Side-chain replacements in a minibinder against a LysR-type protein

The site on the target, an HTH lysR-type domain-containing protein from Lactobacillaceae, posed a mixed chemical problem. Aromatic and aliphatic side chains lay among polar groups and charges of both signs, so a binder had to cover nonpolar surface while accommodating neighbors that are costly to strip of water. Mutants of an 86-residue helical minibinder were compared one at a time with the template, meaning the best design up to that point. All structures were modeled, and every effect on binding is a prediction drawn from them, not a measurement.

Target sequence: MLDNYLLQELVTFAETGTLAAAADQLHVTQPTLTRGMQKLEAELGVTLFDRQPNRIQLTLTGQFAAKQAVQLIAANQQLTSQVRNFALTQQALTVGASLPGPLQLVQHLAIADHTLKIWPQLLTADQLTTALKQHKVSLLLSNQALTDHTITAEPIGTEDLSVNLSKFMYQANQVAVNFSELNDLSFIVLHEIGPWRAIVQQAIPTAKFFYQEQPEALSEIIQNSDFPYFTTNLSRFSTETLPADERRICLPISDASAHQPIYANYLTTASTRVRPLIKRLRQTWPKS

Starting binder sequence: SEYNEAWKALLGARDERSAIEQTVRIVEISASPDKGPQIAELRKAGTLDELEAAGRRHLADDDDLEFKVRVLASVGRRKLARLRAQ

Here is the predicted structure of the unmutated complex.
Amino acid sequence: MLDNYLLQELVTFAETGTLAAAADQLHVTQPTLTRGMQKLEAELGVTLFDRQPNRIQLTLTGQFAAKQAVQLIAANQQLTSQVRNFALTQQALTVGASLPGPLQLVQHLAIADHTLKIWPQLLTADQLTTALKQHKVSLLLSNQALTDHTITAEPIGTEDLSVNLSKFMYQANQVAVNFSELNDLSFIVLHEIGPWRAIVQQAIPTAKFFYQEQPEALSEIIQNSDFPYFTTNLSRFSTETLPADERRICLPISDASAHQPIYANYLTTASTRVRPLIKRLRQTWPKS
Amino acid sequence: SEYNEAWKALLGARDERSAIEQTVRIVEISASPDKGPQIAELRKAGTLDELEAAGRRHLADDDDLEFKVRVLASVGRRKLARLRAQ
Repeated sequence: MLDNYLLQELVTFAETGTLAAAADQLHVTQPTLTRGMQKLEAELGVTLFDRQPNRIQLTLTGQFAAKQAVQLIAANQQLTSQVRNFALTQQALTVGASLPGPLQLVQHLAIADHTLKIWPQLLTADQLTTALKQHKVSLLLSNQALTDHTITAEPIGTEDLSVNLSKFMYQANQVAVNFSELNDLSFIVLHEIGPWRAIVQQAIPTAKFFYQEQPEALSEIIQNSDFPYFTTNLSRFSTETLPADERRICLPISDASAHQPIYANYLTTASTRVRPLIKRLRQTWPKS
Repeated sequence: SEYNEAWKALLGARDERSAIEQTVRIVEISASPDKGPQIAELRKAGTLDELEAAGRRHLADDDDLEFKVRVLASVGRRKLARLRAQ
């Protein structure tokens, strides 16, 4: 079993490039560092360092070993939190999401169900698999169906985008709009909307977006302006209730990208624990 | 945060001077550091209409920041109009 301090010495040398700098950073003497490097080579049975009279460098094998050691050190540093997180998932279900609508639905259910916990930040696409595997969440709601072999993904509903715009705009005389009919308009949008941000920016490239970071402030802007804004079929579960808006009409957006399938993603081993919540989510989900 | 405090102060403004001041504060927090001269021009406005016009003149090269001035000026005008109707 390799000692963690030897791995730390290897990585620190790879980062700093000299014995002096590595020893200084690790708060050890250079002779101590040299003995550690020799011990590491002996335990691996390979040469990791090219020793010259005036310098020392990693061999190609040494560079590979340092790269591998970075991953081991990171895993060791995360062990405590992973074990604590797993223990917490055995006592309560923690739900995360990559977009706000599905999370708001779970928050609505959590009012009456105190065994549900909410992961407070939206997870980005590159965080989804890790959040499940590190037990940060028990259930993950996303427009992505994760393909990892330890993860099960189930469709639970569709999130459908609509636009709320002045009833005096020509679009208001229609039963629906497409994104191209929204070009050149200026929108008020919540800053953290997950995948919806890229979808609307790509679909309406000439639109301007005023991103508001706070839901309360967004509500005030909507009530005190005539700018169009977006909602979904899940917006009814928002804690920021908007009063009746007689100045605007809500129009569904017809484009395919305005309709996102939402999946419940979970570790397959957790199926029994999460299935009742998935059933409840499907039952509560607004019909399209 | 400083952004949230400025926003609350804008919504609670009781005169145009206060609404302009808080709008410029929000814009300044949102702006890159090199916008100092443009922010100074915005501060000279005596009305929200003048502030919006100053945004069009001095922020013409930053569509996102110019738009923010327009939105906040609109909010300020509506809040003050409602206050005066009481």

The starting binder, which was the first template, met the target with two helices. On helix 1, Y3 hydrogen-bonded to target Q212, while N4, W7 and L11 lay against target Q214 and the helix bearing A217, E220 and I221. On helix 5, F67, K68, V71 and V75 covered a patch that included target I188, F210, I221 and F227, with D63 beside target K208. Farther along, R78 and K79 formed salt bridges with target D226 and E220, respectively, and R82 hydrogen-bonded to target N224.

(1) After N4→E and K68→R, the binder was predicted to bind more loosely. In the template, N4 on helix 1 rested against target Q214, and K68 on helix 5 lay on the ring of target F210. The mutant could not be placed reliably on the target, so its contacts were unknown, and neither the added negative charge nor the broader guanidinium group could be singled out as the cause. Both replacements were discarded.

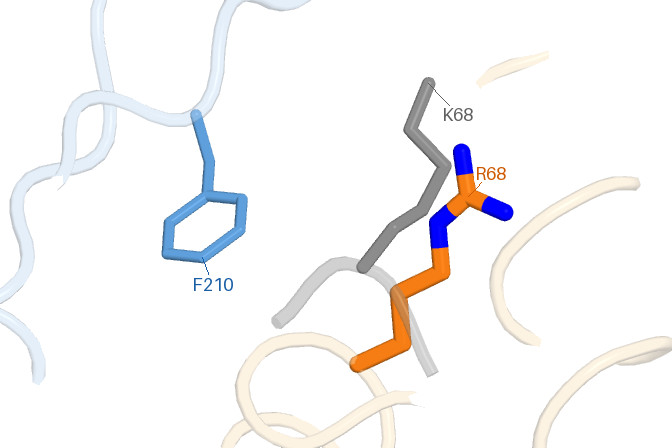
K68→R beside target F210, with the old side chain in gray, the new one in orange and the target in blue. Throughout, dashed lines are the polar contacts of just the one model drawn; some don't hold up in repeat predictions, and the text doesn't count them.

(2) For R70→N with V75→W, both on helix 5, the computed verdict on binding was unfavorable. R70 had only grazed target K208, whereas V75 had fitted against target I221 and N224. Modeling gave no dependable bound arrangement for the mutant. An indole may have been too large for the space that valine occupied, although a contribution from the replacement at position 70 could not be excluded. The template was unchanged.

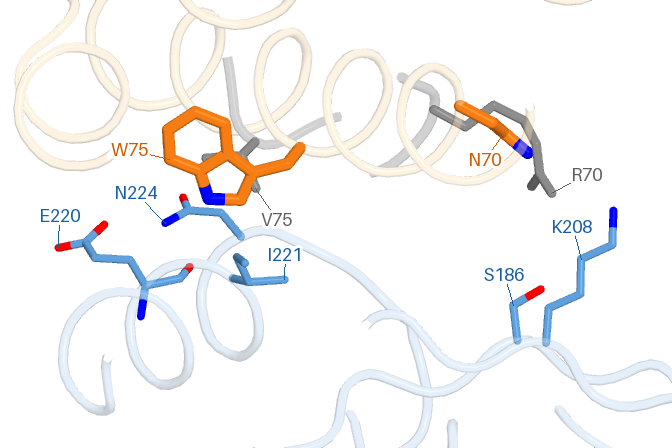
V75→W and R70→N, shown with target S186, K208, E220, I221 and N224.

(3) As a result of F67→L, predicted affinity toward the target was gained. The phenylalanine on helix 5 had contacted target strand residues S186, K208, F209 and F210, as well as target F227 in a loop. Leucine kept the strand contacts but no longer reached the loop, which suggested that a smaller, nonplanar hydrophobic group fitted this surface more comfortably. The gain came even though binder R82 now lay near the like charge of target R247. This mutant became the template.

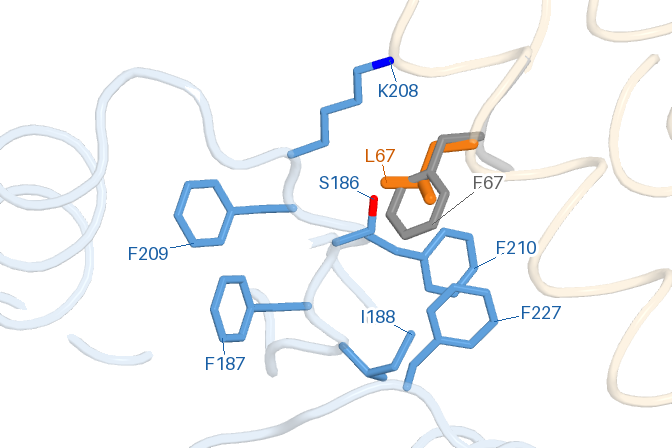
F67→L among target S186, K208, F209, F210 and F227.

(4) Carrying W7→M, the binder formed a modeled interaction that was much stronger than that of the template. Tryptophan on helix 1 had lain against target A217 and I221, and methionine retained only the latter. Elsewhere, L11 reached target A217, L72 met target F210 and N4 regained its starting contact with target Q214, while V71 left target I188. A slender, flexible side chain may have let both helices settle where the rigid indole had held them off. M7 was carried forward.

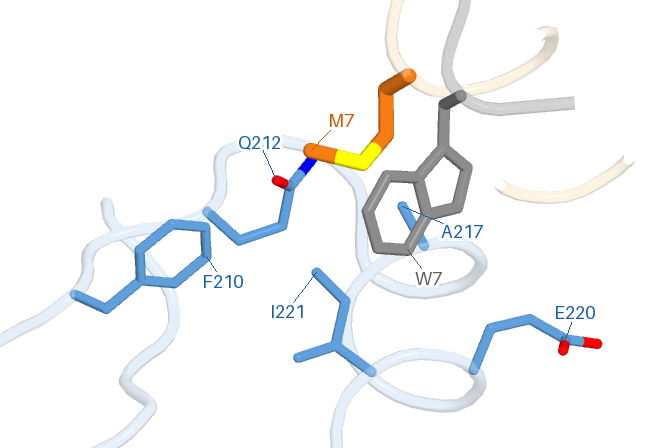
W7→M, shown with target F210, Q212, A217, E220 and I221.

(5) After K79→N, the binder was expected to bind far more loosely. K79 on helix 5 had formed a salt bridge with target E220 and lain along target N224. The shorter, neutral asparagine lost the ion pair and scarcely reached target N224, and binder R82 also lost a hydrogen bond that it made in the template to the backbone of target Q223. A long cationic side chain therefore appeared to secure this end of the helix. K79 was retained.

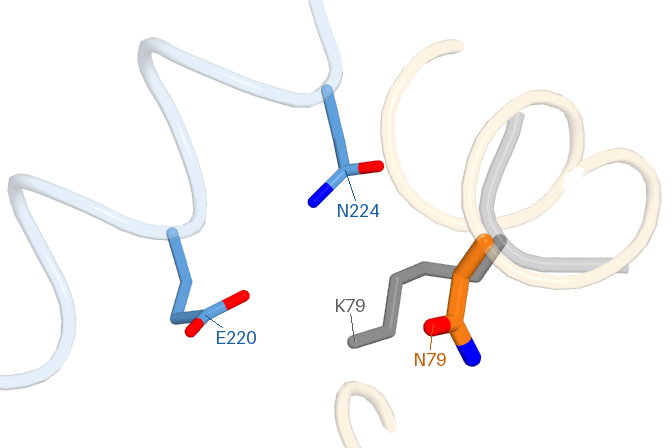
K79→N beside target E220 and N224.

(6) For V24→I, the predicted binding verdict was neutral. Position 24 lay on helix 2, outside the two contacting helices, and neither valine nor isoleucine made a persistent contact with the target. The extra methylene group was presumably accommodated without disturbing the binding face. The template kept V24.

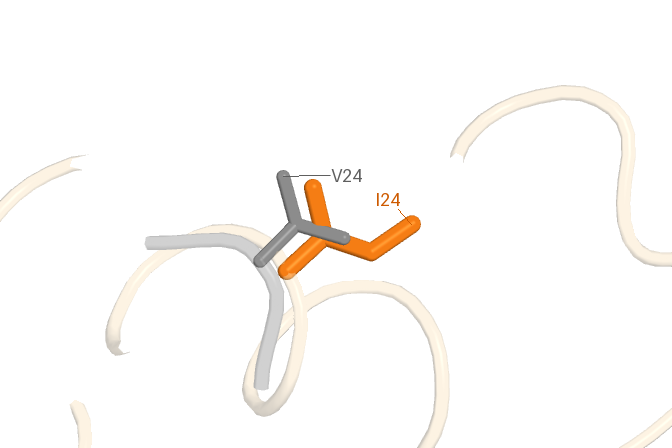
V24→I, with no target residue near enough to be drawn.

(7) As a result of Y3→S, computed affinity was neither gained nor lost. Y3, near the start of helix 1, had hydrogen-bonded to target Q212, whereas the much shorter serine made no lasting contact. The bond seemed to contribute little, as is common at the edge of an interface, where water can satisfy both partners. The replacement was not adopted.

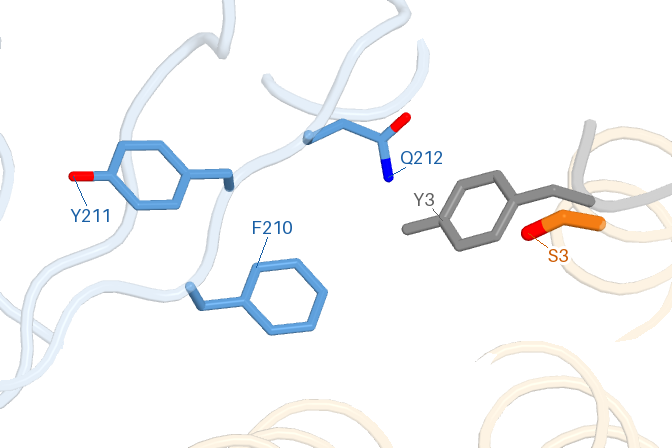
Y3→S, shown with target F210, Y211 and Q212.

(8) Carrying E21→R, the binder formed a predicted interaction that matched that of the template. The replacement reversed a charge on helix 2, but neither side chain engaged the target consistently. Charge at this position was probably too remote from the site to matter. E21 stayed in the template.

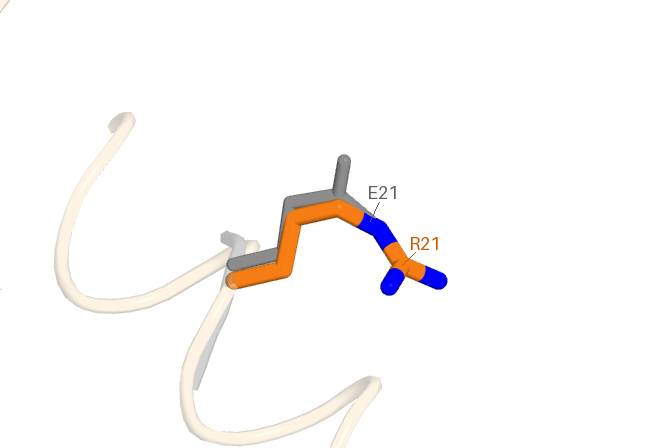
E21→R, with no target residue within drawing distance.

(9) After L67→Y, the binder was predicted to bind much more loosely. Like leucine, tyrosine contacted target S186, K208 and F210, but it exchanged target F209 for F227 and hydrogen-bonded to the backbone of target F187. V71 and R78 also gained contacts with target I188 and S225, respectively. These added contacts did not explain the loss. Since phenylalanine had also fared worse than leucine, one inference was that an aromatic ring was too bulky for the best seating of helix 5. The template kept L67.

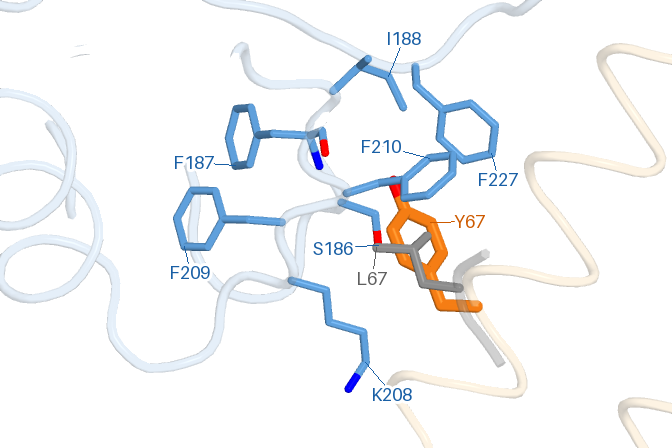
L67→Y among target S186, F187, K208, F209, F210 and F227.

(10) For L67→V with R70→E, the modeled verdict was favorable. Valine kept leucine's contacts with target K208 and F210 and gave up those with target S186 and F209. Where R70 had only brushed target S186 and F227, glutamate hydrogen-bonded to the serine and lay against the ring. In addition, E66 formed a salt bridge with target K208, and S74 met target F227. Less bulk at position 67 and a more acidic surface near the target lysine could each have helped, but their effects were not separated. Both replacements entered the template.

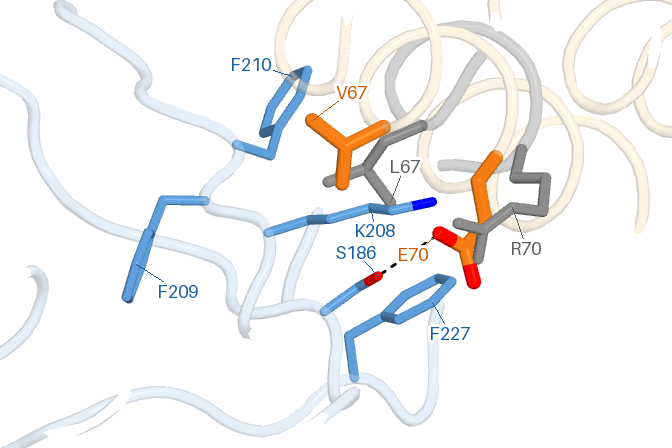
L67→V and R70→E, shown with target S186, K208, F209, F210 and F227.

(11) As a result of E70→S and R82→V, predicted affinity was lost. Serine lacked glutamate's hydrogen bond to target S186 and only skimmed target F227, from which S74 also withdrew. Valine made no regular contact, whereas R82 had hydrogen-bonded to target N224 and the backbone of target Q223. Any relief from removing a positive charge near target R247 was apparently outweighed, although the loss could not be assigned to either replacement alone. Neither was kept.

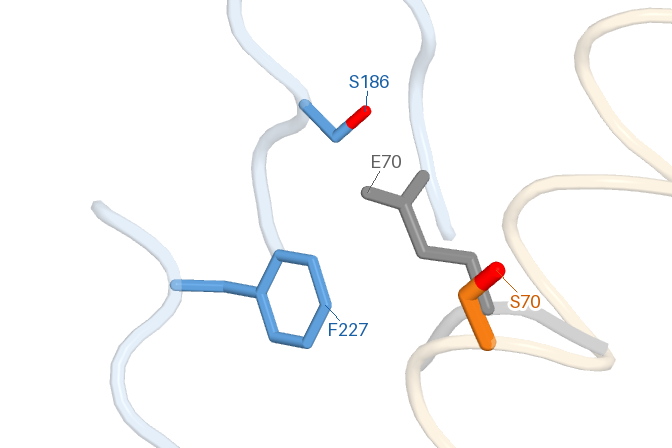
E70→S beside target S186 and F227.

(12) Carrying E66→R, the binder formed a computed interaction that was far weaker than that of the template. E66 on helix 5 had paired with target K208, but arginine presented a like charge and hardly met it. Binder D63 took over the salt bridge, yet E70 lost its contacts with target S186 and F227, and S74 also parted from that ring. The original ion pair may thus have held this whole stretch of helix in position, a role that D63 seemed unable to fill. E66 was retained.

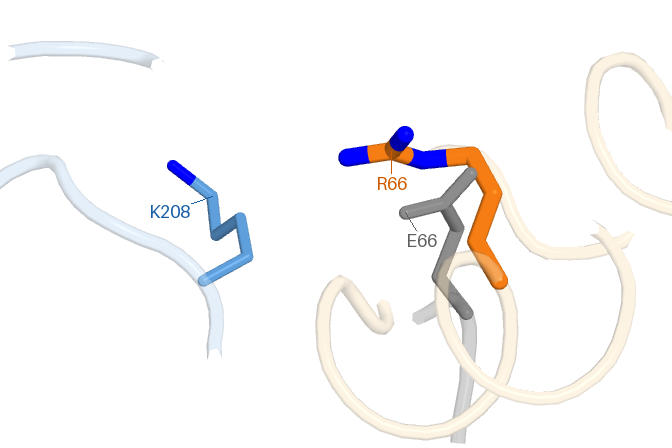
E66→R beside target K208.

(13) After L72→V, the binder was expected to bind more loosely. Both side chains at this helix 5 position touched target F210, so the pattern of contacts did not account for the difference. Valine is shorter and, being β-branched, less suited to a helix, and either property could have been responsible. The template was unchanged.

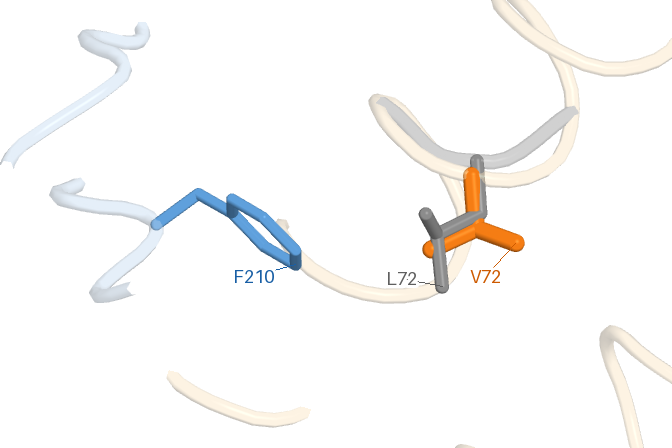
L72→V beside target F210.

(14) For L72→Y, the predicted verdict was unfavorable. Tyrosine kept leucine's contact with target F210, reached target I221 and hydrogen-bonded to target Q212. Y3 gained contacts with target Q214 and A217, but N4 and L11 lost theirs with the same residues, and the salt bridge from K79 to target E220 was broken. The larger ring appeared to gain local contacts by shifting the rest of the interface. Leucine, which had outperformed both a smaller and a larger residue, was kept.

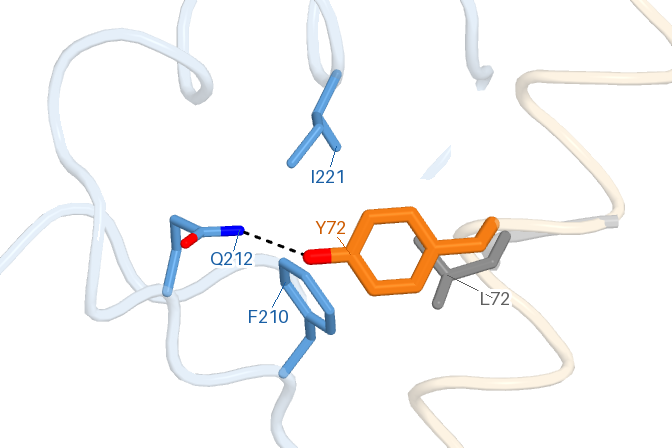
L72→Y, shown with target F210, Q212 and I221.

(15) As a result of Y3→H, modeled affinity was essentially unchanged. Histidine made only glancing contact with target Q212, in place of tyrosine's hydrogen bond. Together with the serine mutant, this suggested that the bond was dispensable. Y3 remained.

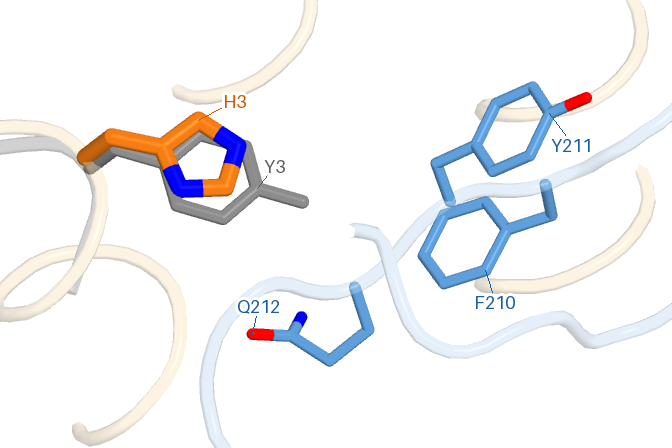
Y3→H, shown with target F210, Y211 and Q212.

The best design overall was mutant 10, which differed from the start by W7→M, F67→V (by way of leucine) and R70→E. It was predicted to bind far better than the starting binder, and its interface was modeled with confidence.

Final binder sequence: SEYNEAMKALLGARDERSAIEQTVRIVEISASPDKGPQIAELRKAGTLDELEAAGRRHLADDDDLEVKVEVLASVGRRKLARLRAQ

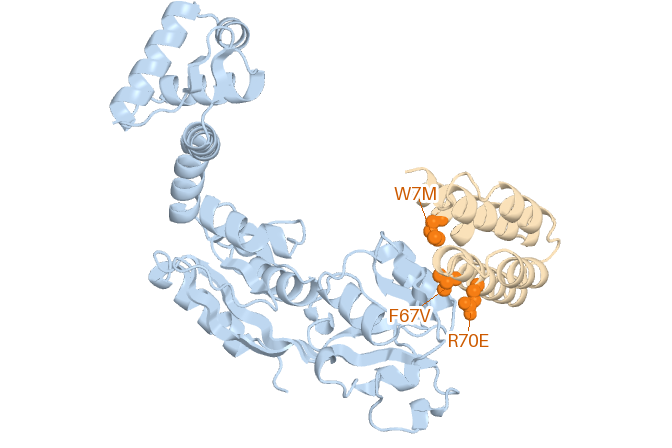
The whole final complex, with the target in pale blue, the binder in pale orange and the side chains that differ from the start as orange spheres.

The predictions favored a center of moderately sized nonpolar side chains over target F210, I221 and F227, supplied by binder M7, V67, V71, L72 and V75. Aromatic residues fared worse at positions 7, 67 and 72, and possibly at 75, where tryptophan was tested only alongside another replacement. Smaller was not always better, since position 72 preferred leucine to valine.

Around this center, the models favored complementary charges, with an acid at binder position 66 facing target K208 and a long cation at 79 facing target E220. Reversing the first or replacing the second with a short neutral residue carried a large predicted cost. Hydrogen bonds from E70 to target S186 and from R82 to target Q223 and N224 also appeared worth keeping, although the evidence came from paired replacements. Binder positions 3, 21 and 24 tolerated the replacements tried.